Designing a nanobody against the nickel chaperone HypA

The target is HypA from a Parcubacteria group organism, a protein that helps deliver nickel to maturing hydrogenases. The site combines a helical face, mixing leucines with polar and charged residues, with a neighbouring strand and loops.

Target sequence, possibly a single domain: MHDLHAADLILKLVLSKANENKLLAVKKIVLELGSVIEHGAAINPDNLAFNIKLLARSTPARNAEIVIKPAAGNSWKLAEIEGD

Starting nanobody: QVQLVESGGGLVQAGGSLRLACIASGRTSSLAKMAWFRQAPGKEREFVAAIVPEVDSTYYGESVKGRFTISRDNAKNTVYLQMNRLKPEDTAVYFCAAGDDERLGLYNPENYEFWGQGTQVTVSS

Co-folded model of the target and the binder:
Amino acid sequence: MHDLHAADLILKLVLSKANENKLLAVKKIVLELGSVIEHGAAINPDNLAFNIKLLARSTPARNAEIVIKPAAGNSWKLAEIEGD
Amino acid sequence: QVQLVESGGGLVQAGGSLRLACIASGRTSSLAKMAWFRQAPGKEREFVAAIVPEVDSTYYGESVKGRFTISRDNAKNTVYLQMNRLKPEDTAVYFCAAGDDERLGLYNPENYEFWGQGTQVTVSS
């Protein structure tokens, strides 16, 4: 369940950025993910992508492709969103 | 530059409450996250709570969830930590931290650029 908190924050930021850029649908989300430790465990990229997709089902991001790029360090960053 | 100043620490009996405040000044418009960390003697710095103003979301460390509440006063660049049902194990120096959105990962102190000097909270049995 630890990935749900990161997935929740990521999706909220995606939707906030989509609104700022007047996107009606989000088609692509690009994340940079380092070795982020939450509650004693590293965030698994596949679980993170799965949880973002799950949370996004009732949002304008419901069909977004999720690309997770490995990064150095112990943080994550929302690098890009694309949409129309 | 951002300066963070904590206040509200002190001595309290177990079961009691305290409210900490963290006032941010300087170039605060770039801050994307604010958090509280704590450090007890001989222990590593522990995540307590964070707030992400852009999306009005709050996050808590497992040991304080349900007892502590982080909040923000939009008008004052001030973040609060309401601490209820305090236990001796909550005894620590509490630090306010803040940072931008380039390095998220709210639980890791390395992702915060600005820190206060800390305020002591002591919970007696």

All structures and binding effects here come from computer prediction, with no laboratory measurement behind them. Numbering runs sequentially along each chain, without an antibody scheme.

Initially, the nanobody's CDR2 loop lies against target Leu9, Lys12 and Leu13, while CDR3 reaches the stretch from Asn74 to Lys77. Each trial mutates one nanobody residue in the baseline, the best design so far.

The first trial, Ser57 to Gly in CDR2, leaves predicted binding about the same. Serine hydrogen-bonds to target Lys12, which glycine only grazes, so that bond seems dispensable. The baseline keeps serine.

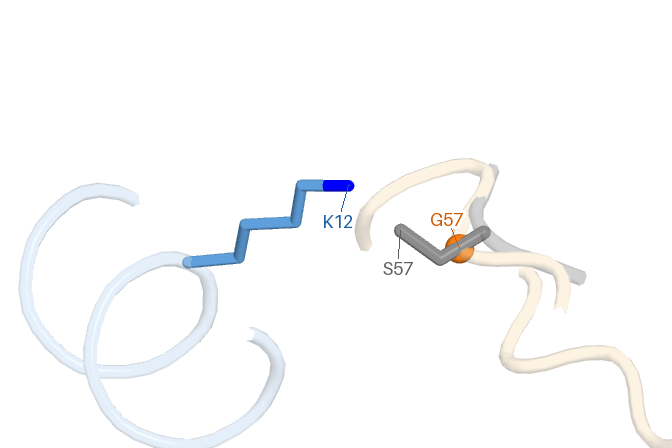
Ser57 to Gly near target Lys12, with the old side chain gray, the new one orange and target residues blue. Each close-up shows one of several predicted models, with close polar atoms joined by dashes; a bond that most other predictions lack is treated as absent in the text.

Changing Tyr59 to Met, also in CDR2, makes little predicted difference. Tyrosine rests against target His5 and Leu9 and hydrogen-bonds to Asp8, whereas methionine contacts His5 and Glu38. A flexible, nonpolar side chain apparently can substitute, even with some polar contacts lost elsewhere. Tyrosine stays.

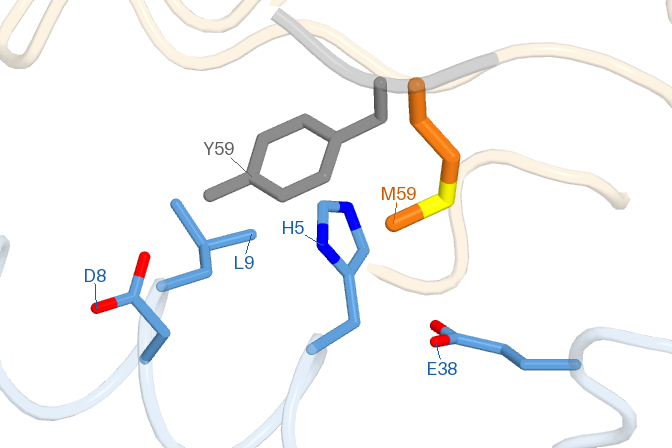
Tyr59 to Met with target His5, Asp8, Leu9 and Glu38.

In CDR3, Leu106 to Ile is predicted to diminish binding sharply. Leucine leans on target Leu9, but the variant cannot be placed reliably on the target. Isoleucine branches closer to the backbone and may disturb the loop, though that is a guess.

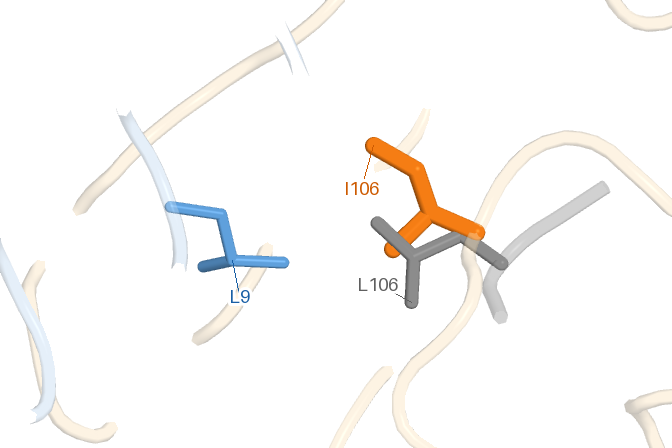
Leu106 to Ile beside target Leu9.

With Tyr107 to Thr in CDR3, predicted binding is essentially unchanged. The ring's contact with target Glu38 and its hydrogen bond to His5 give way to a bond with the Ile37 backbone. The aromatic ring looks unnecessary, but the baseline stays as it is.

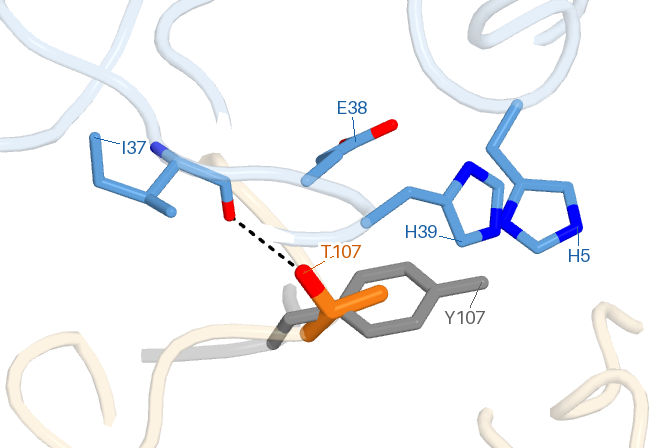
Tyr107 to Thr among target His5, Ile37, Glu38 and His39.

Mutating Asp101 to Asn in CDR3 gives what is expected to be a much weaker binder. Aspartate makes only marginal contact with target Lys17, and the variant has no dependable modelled complex. The negative charge might attract that lysine or stabilise the loop, but the contacts do not settle it.

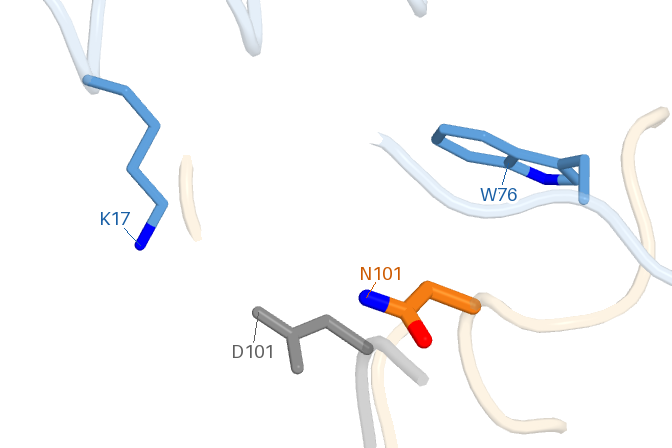
Asp101 to Asn near target Lys17 and Trp76.

Further along CDR3, Arg103 to Trp is predicted to boost binding. Arginine lies against target Ser75, while tryptophan spreads across Glu32, Ala71, Ser75, Trp76 and Lys77. Its broad ring probably buries more of this surface, and it removes a positive charge near Lys77. That appears to outweigh losing the salt bridge from nanobody Glu102 to the same lysine. Trp103 joins the baseline.

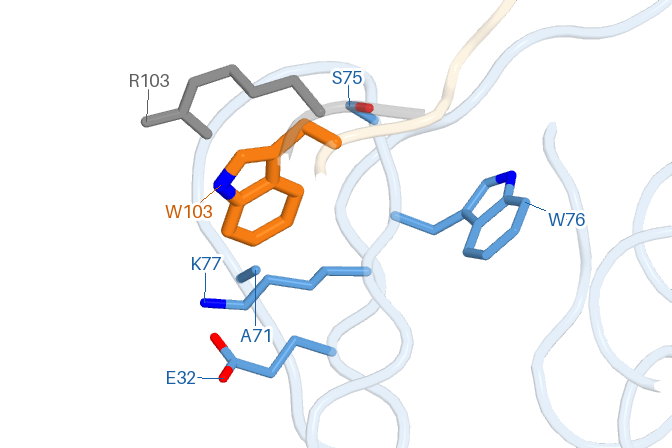
Arg103 to Trp with target Glu32, Ala71, Ser75, Trp76 and Lys77.

Back in CDR2, Val55 to Ile is predicted to diminish binding greatly. Isoleucine keeps valine's contacts with target Lys12 and Leu13 and adds Leu9. However, nanobody Glu54 leaves target Leu13, and nanobody Asn111 loses its hydrogen bonds to target Asn74. The extra bulk may shift the whole nanobody, so an added contact need not be a gain.

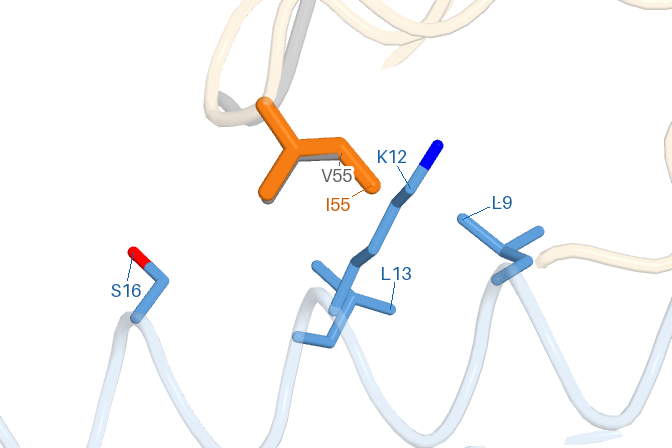
Val55 to Ile against target Leu9, Lys12, Leu13 and Ser16.

The Tyr59 to Lys variant is expected to be a far weaker binder. Tyrosine covers target His5 and Leu9 in this baseline, and with lysine no trustworthy binding arrangement emerges. Since methionine is tolerated, a plausible cause is the positive charge on a partly nonpolar patch, despite nearby target Asp8.

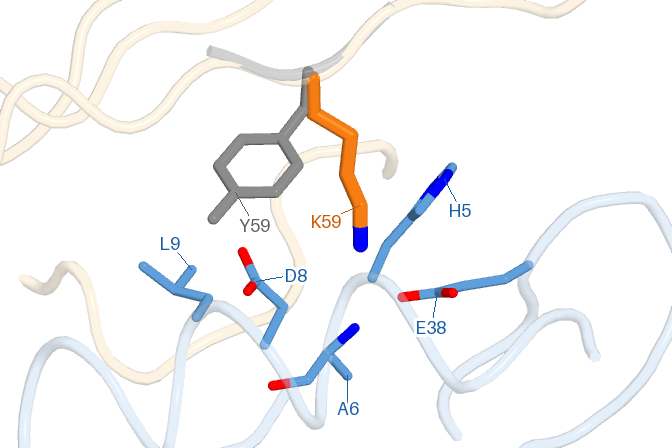
Tyr59 to Lys, overlaid on the earlier design's pose, with target His5, Asp8, Leu9 and Glu38.

Replacing Leu104 with Phe in CDR3 is predicted to boost binding. Both residues contact target Leu9 and Trp76 and make a backbone-to-backbone hydrogen bond with Trp76, but phenylalanine also reaches Leu13. The ring likely fills the hydrophobic space between helix and strand more completely. This mutation is carried forward.

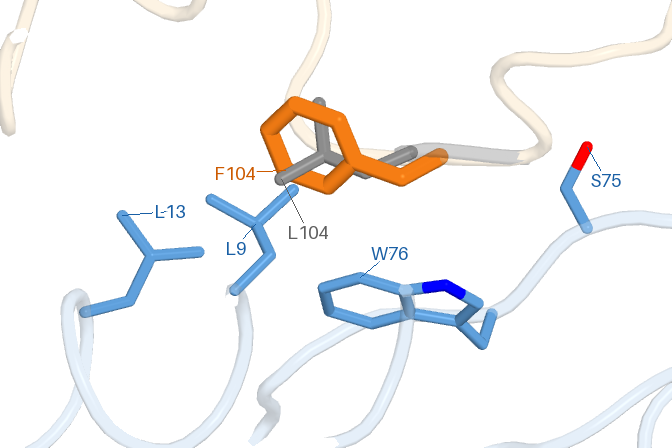
Leu104 to Phe among target Leu9, Leu13, Ser75 and Trp76.

Glu54 to Val in CDR2 has no clear effect on predicted binding. Glutamate touches target Leu13 but sits near the similarly charged Glu20, while valine merely brushes Leu13 and Ser16. Reduced repulsion and reduced contact may cancel out. Glutamate is retained.

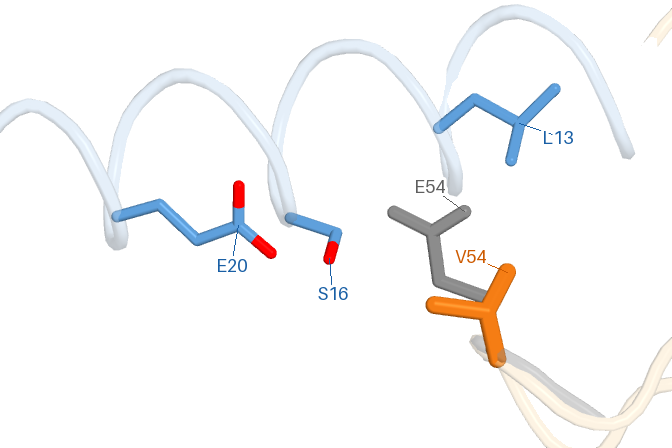
Glu54 to Val near target Leu13, Ser16 and Glu20.

Taking Tyr59 to Trp is predicted to diminish binding substantially. Here tyrosine contacts target His5, Asp8 and Leu9, hydrogen-bonding to Asp8 and the Leu9 backbone. Tryptophan keeps only the His5 and Leu9 contacts, and nanobody Glu62 loses touch with target His39. Methionine manages without the hydrogen bonds in the starting design, so the bulky, rigid ring is probably part of the problem.

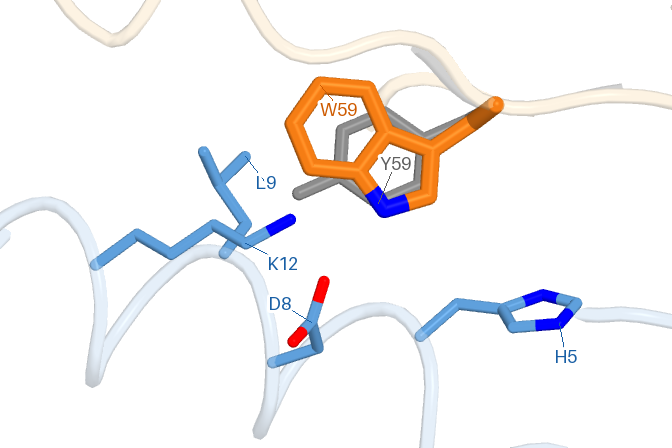
Tyr59 to Trp with target His5, Asp8, Leu9 and Lys12.

With Gly105 to Ser in CDR3, the nanobody is expected to be a stronger binder. Glycine hardly reaches target Asn74 and Ser75, whereas serine hydrogen-bonds to the Asn74 backbone and nestles against Ser75. A small polar side chain seems to suit this loop, even though nanobody Asn108 gives up its own bond to Asn74. The baseline now includes Ser105.

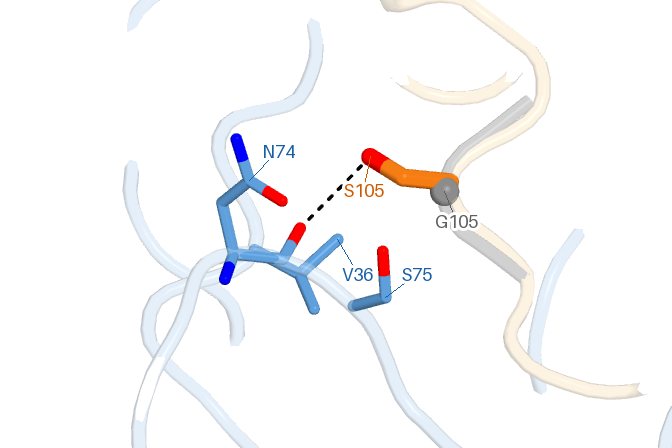
Gly105 to Ser beside target Val36, Asn74 and Ser75.

Going from Ser105 to Glu brings a large predicted drop in binding. Glutamate contacts target Val36 and Ser75 and bonds to Ser75 through its backbone, but the bond to the Asn74 backbone disappears. Nanobody Tyr59 also loses its bond to target Asp8. A long, charged side chain may be hard to accommodate next to the nonpolar Val36.

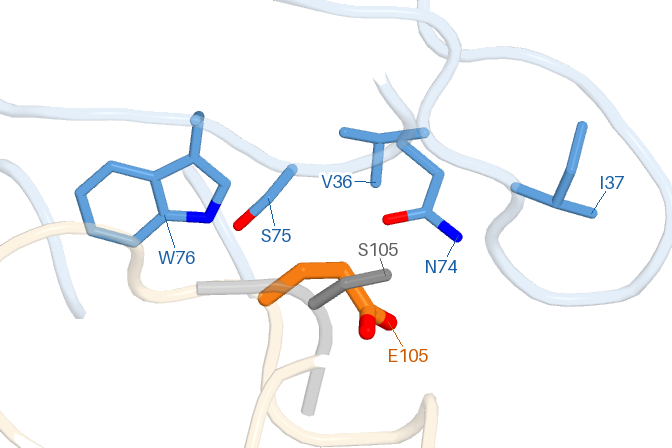
Ser105 to Glu with target Val36, Ile37, Asn74, Ser75 and Trp76.

Reverting Phe104 to Leu is predicted to diminish binding markedly. Leucine holds on to target Leu9 and Trp76 but falls short of Leu13, and nanobody Ser105 loses its bond to the target's Asn74 backbone. This supports the idea that the ring's reach matters, and suggests it helps position its neighbour.

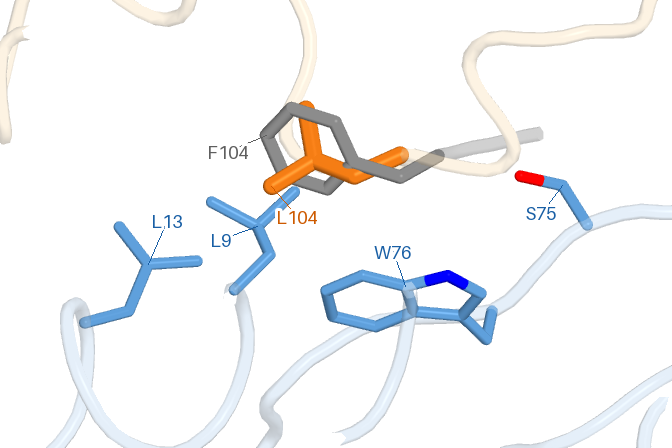
Phe104 to Leu among target Leu9, Leu13, Ser75 and Trp76.

Phe104 to Asp is expected to make a much weaker binder. Aspartate only skims target Leu9, Ser75 and Trp76, without phenylalanine's close packing or the backbone bond to Trp76. A short, charged group is presumably a poor match for such hydrophobic surroundings.

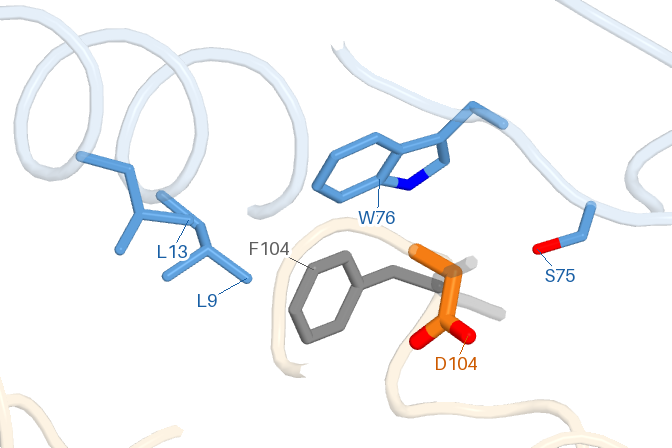
Phe104 to Asp near target Leu9, Leu13, Ser75 and Trp76.

The mutation Phe104 to Trp is predicted to diminish binding, though less severely than leucine or aspartate. Tryptophan preserves the contacts with target Leu9, Leu13 and Trp76, including the backbone bond, so these do not explain the loss. The larger ring may simply fit less comfortably. Phenylalanine remains.

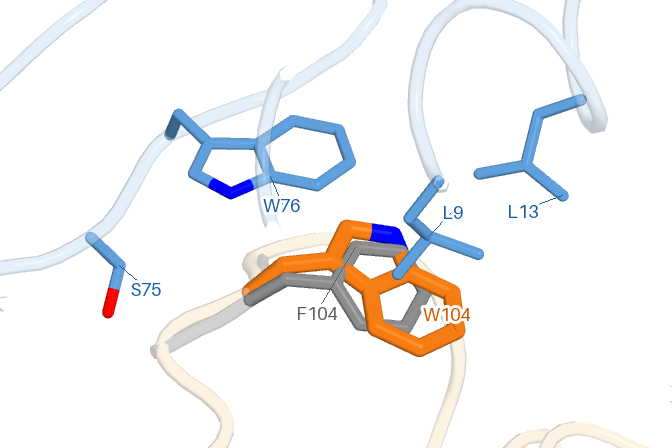
Phe104 to Trp with target Leu9, Leu13, Ser75 and Trp76.

Switching Tyr107 to Ser is predicted to boost binding. Tyrosine contacts target His5 and Glu38 and hydrogen-bonds to His5, while serine scarcely touches Ile37. Elsewhere, nanobody framework residue Glu62 regains contact with target His39. Removing the ring may let the nanobody settle better, although threonine's neutral result in the starting design suggests that smallness alone is not enough. Ser107 enters the baseline.

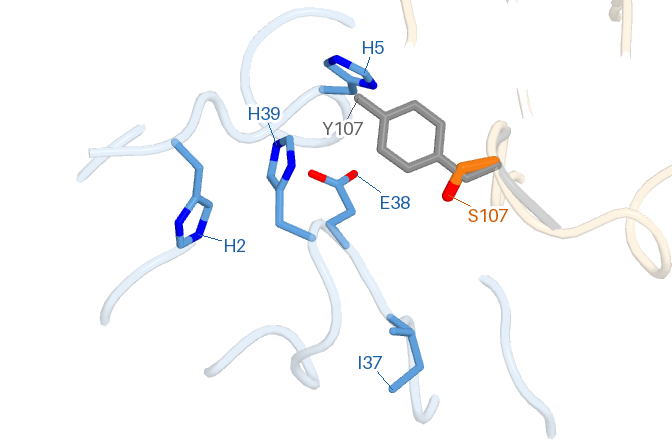
Tyr107 to Ser near target His2, His5, Ile37, Glu38 and His39.

The Ser105 to Thr variant is expected to be a far weaker binder. Threonine gains hydrogen bonds to target Ser75, yet like glutamate it meets Val36 and loses the bond to the Asn74 backbone. Nanobody Glu62 also parts from target His39. Even an extra methyl group seems enough to displace the loop.

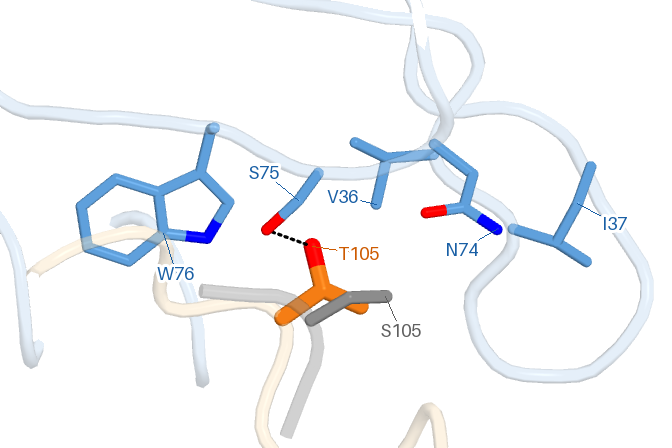
Ser105 to Thr with target Val36, Ile37, Asn74, Ser75 and Trp76.

Lengthening Asn111 to Gln in CDR3 is predicted to diminish binding. Asparagine hydrogen-bonds to target Ser75, and glutamine bonds to Asn74 instead. The amide is the same, so the longer reach probably places it less favorably. Asparagine is kept.

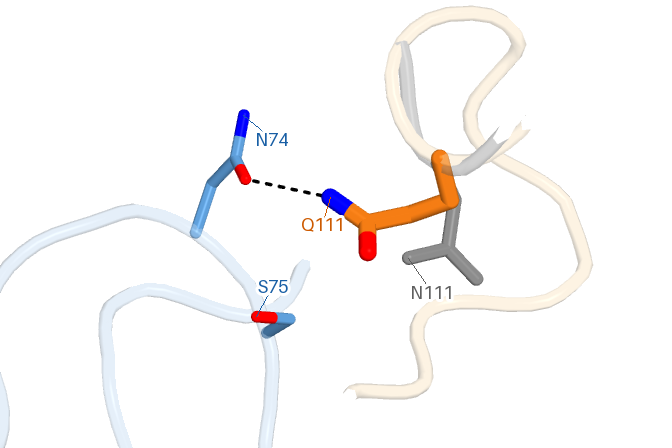
Asn111 to Gln beside target Asn74 and Ser75.

The best design overall carries Arg103 to Trp, Leu104 to Phe, Gly105 to Ser and Tyr107 to Ser, all in CDR3. It is expected to be a much stronger binder than the starting nanobody, and its interface is modelled with confidence.

Final nanobody: QVQLVESGGGLVQAGGSLRLACIASGRTSSLAKMAWFRQAPGKEREFVAAIVPEVDSTYYGESVKGRFTISRDNAKNTVYLQMNRLKPEDTAVYFCAAGDDEWFSLSNPENYEFWGQGTQVTVSS

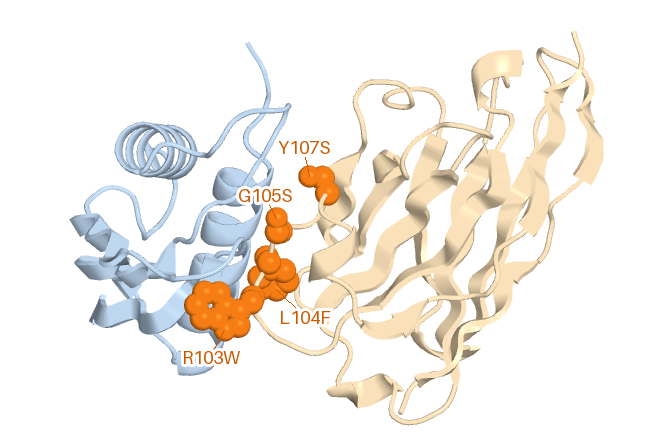
The final complex, with the target pale blue, the nanobody pale orange and the side chains that differ from the start as orange spheres.

For this target, the predictions favor an interface built around nanobody positions 103 to 105. Position 103 suits a broad aromatic ring over the target surface from Glu32 to Trp76 and Lys77. Position 104 prefers phenylalanine, bridging target Leu9, Leu13 and Trp76 while its backbone pairs with Trp76; leucine, aspartate and tryptophan all fare worse. Position 105 wants serine, small enough to fit and able to bond to the target's Asn74 backbone.

Around that core, the predictions favor nanobody Val55 and Tyr59 on the helix, serine at 107, and Asn111 bonding to target Ser75. Positions 54 and 57 tolerate the changes tried. They argue against extra bulk at 55 or 105, lysine or tryptophan at 59, and the seemingly conservative swaps of Asp101 to Asn and Leu106 to Ile.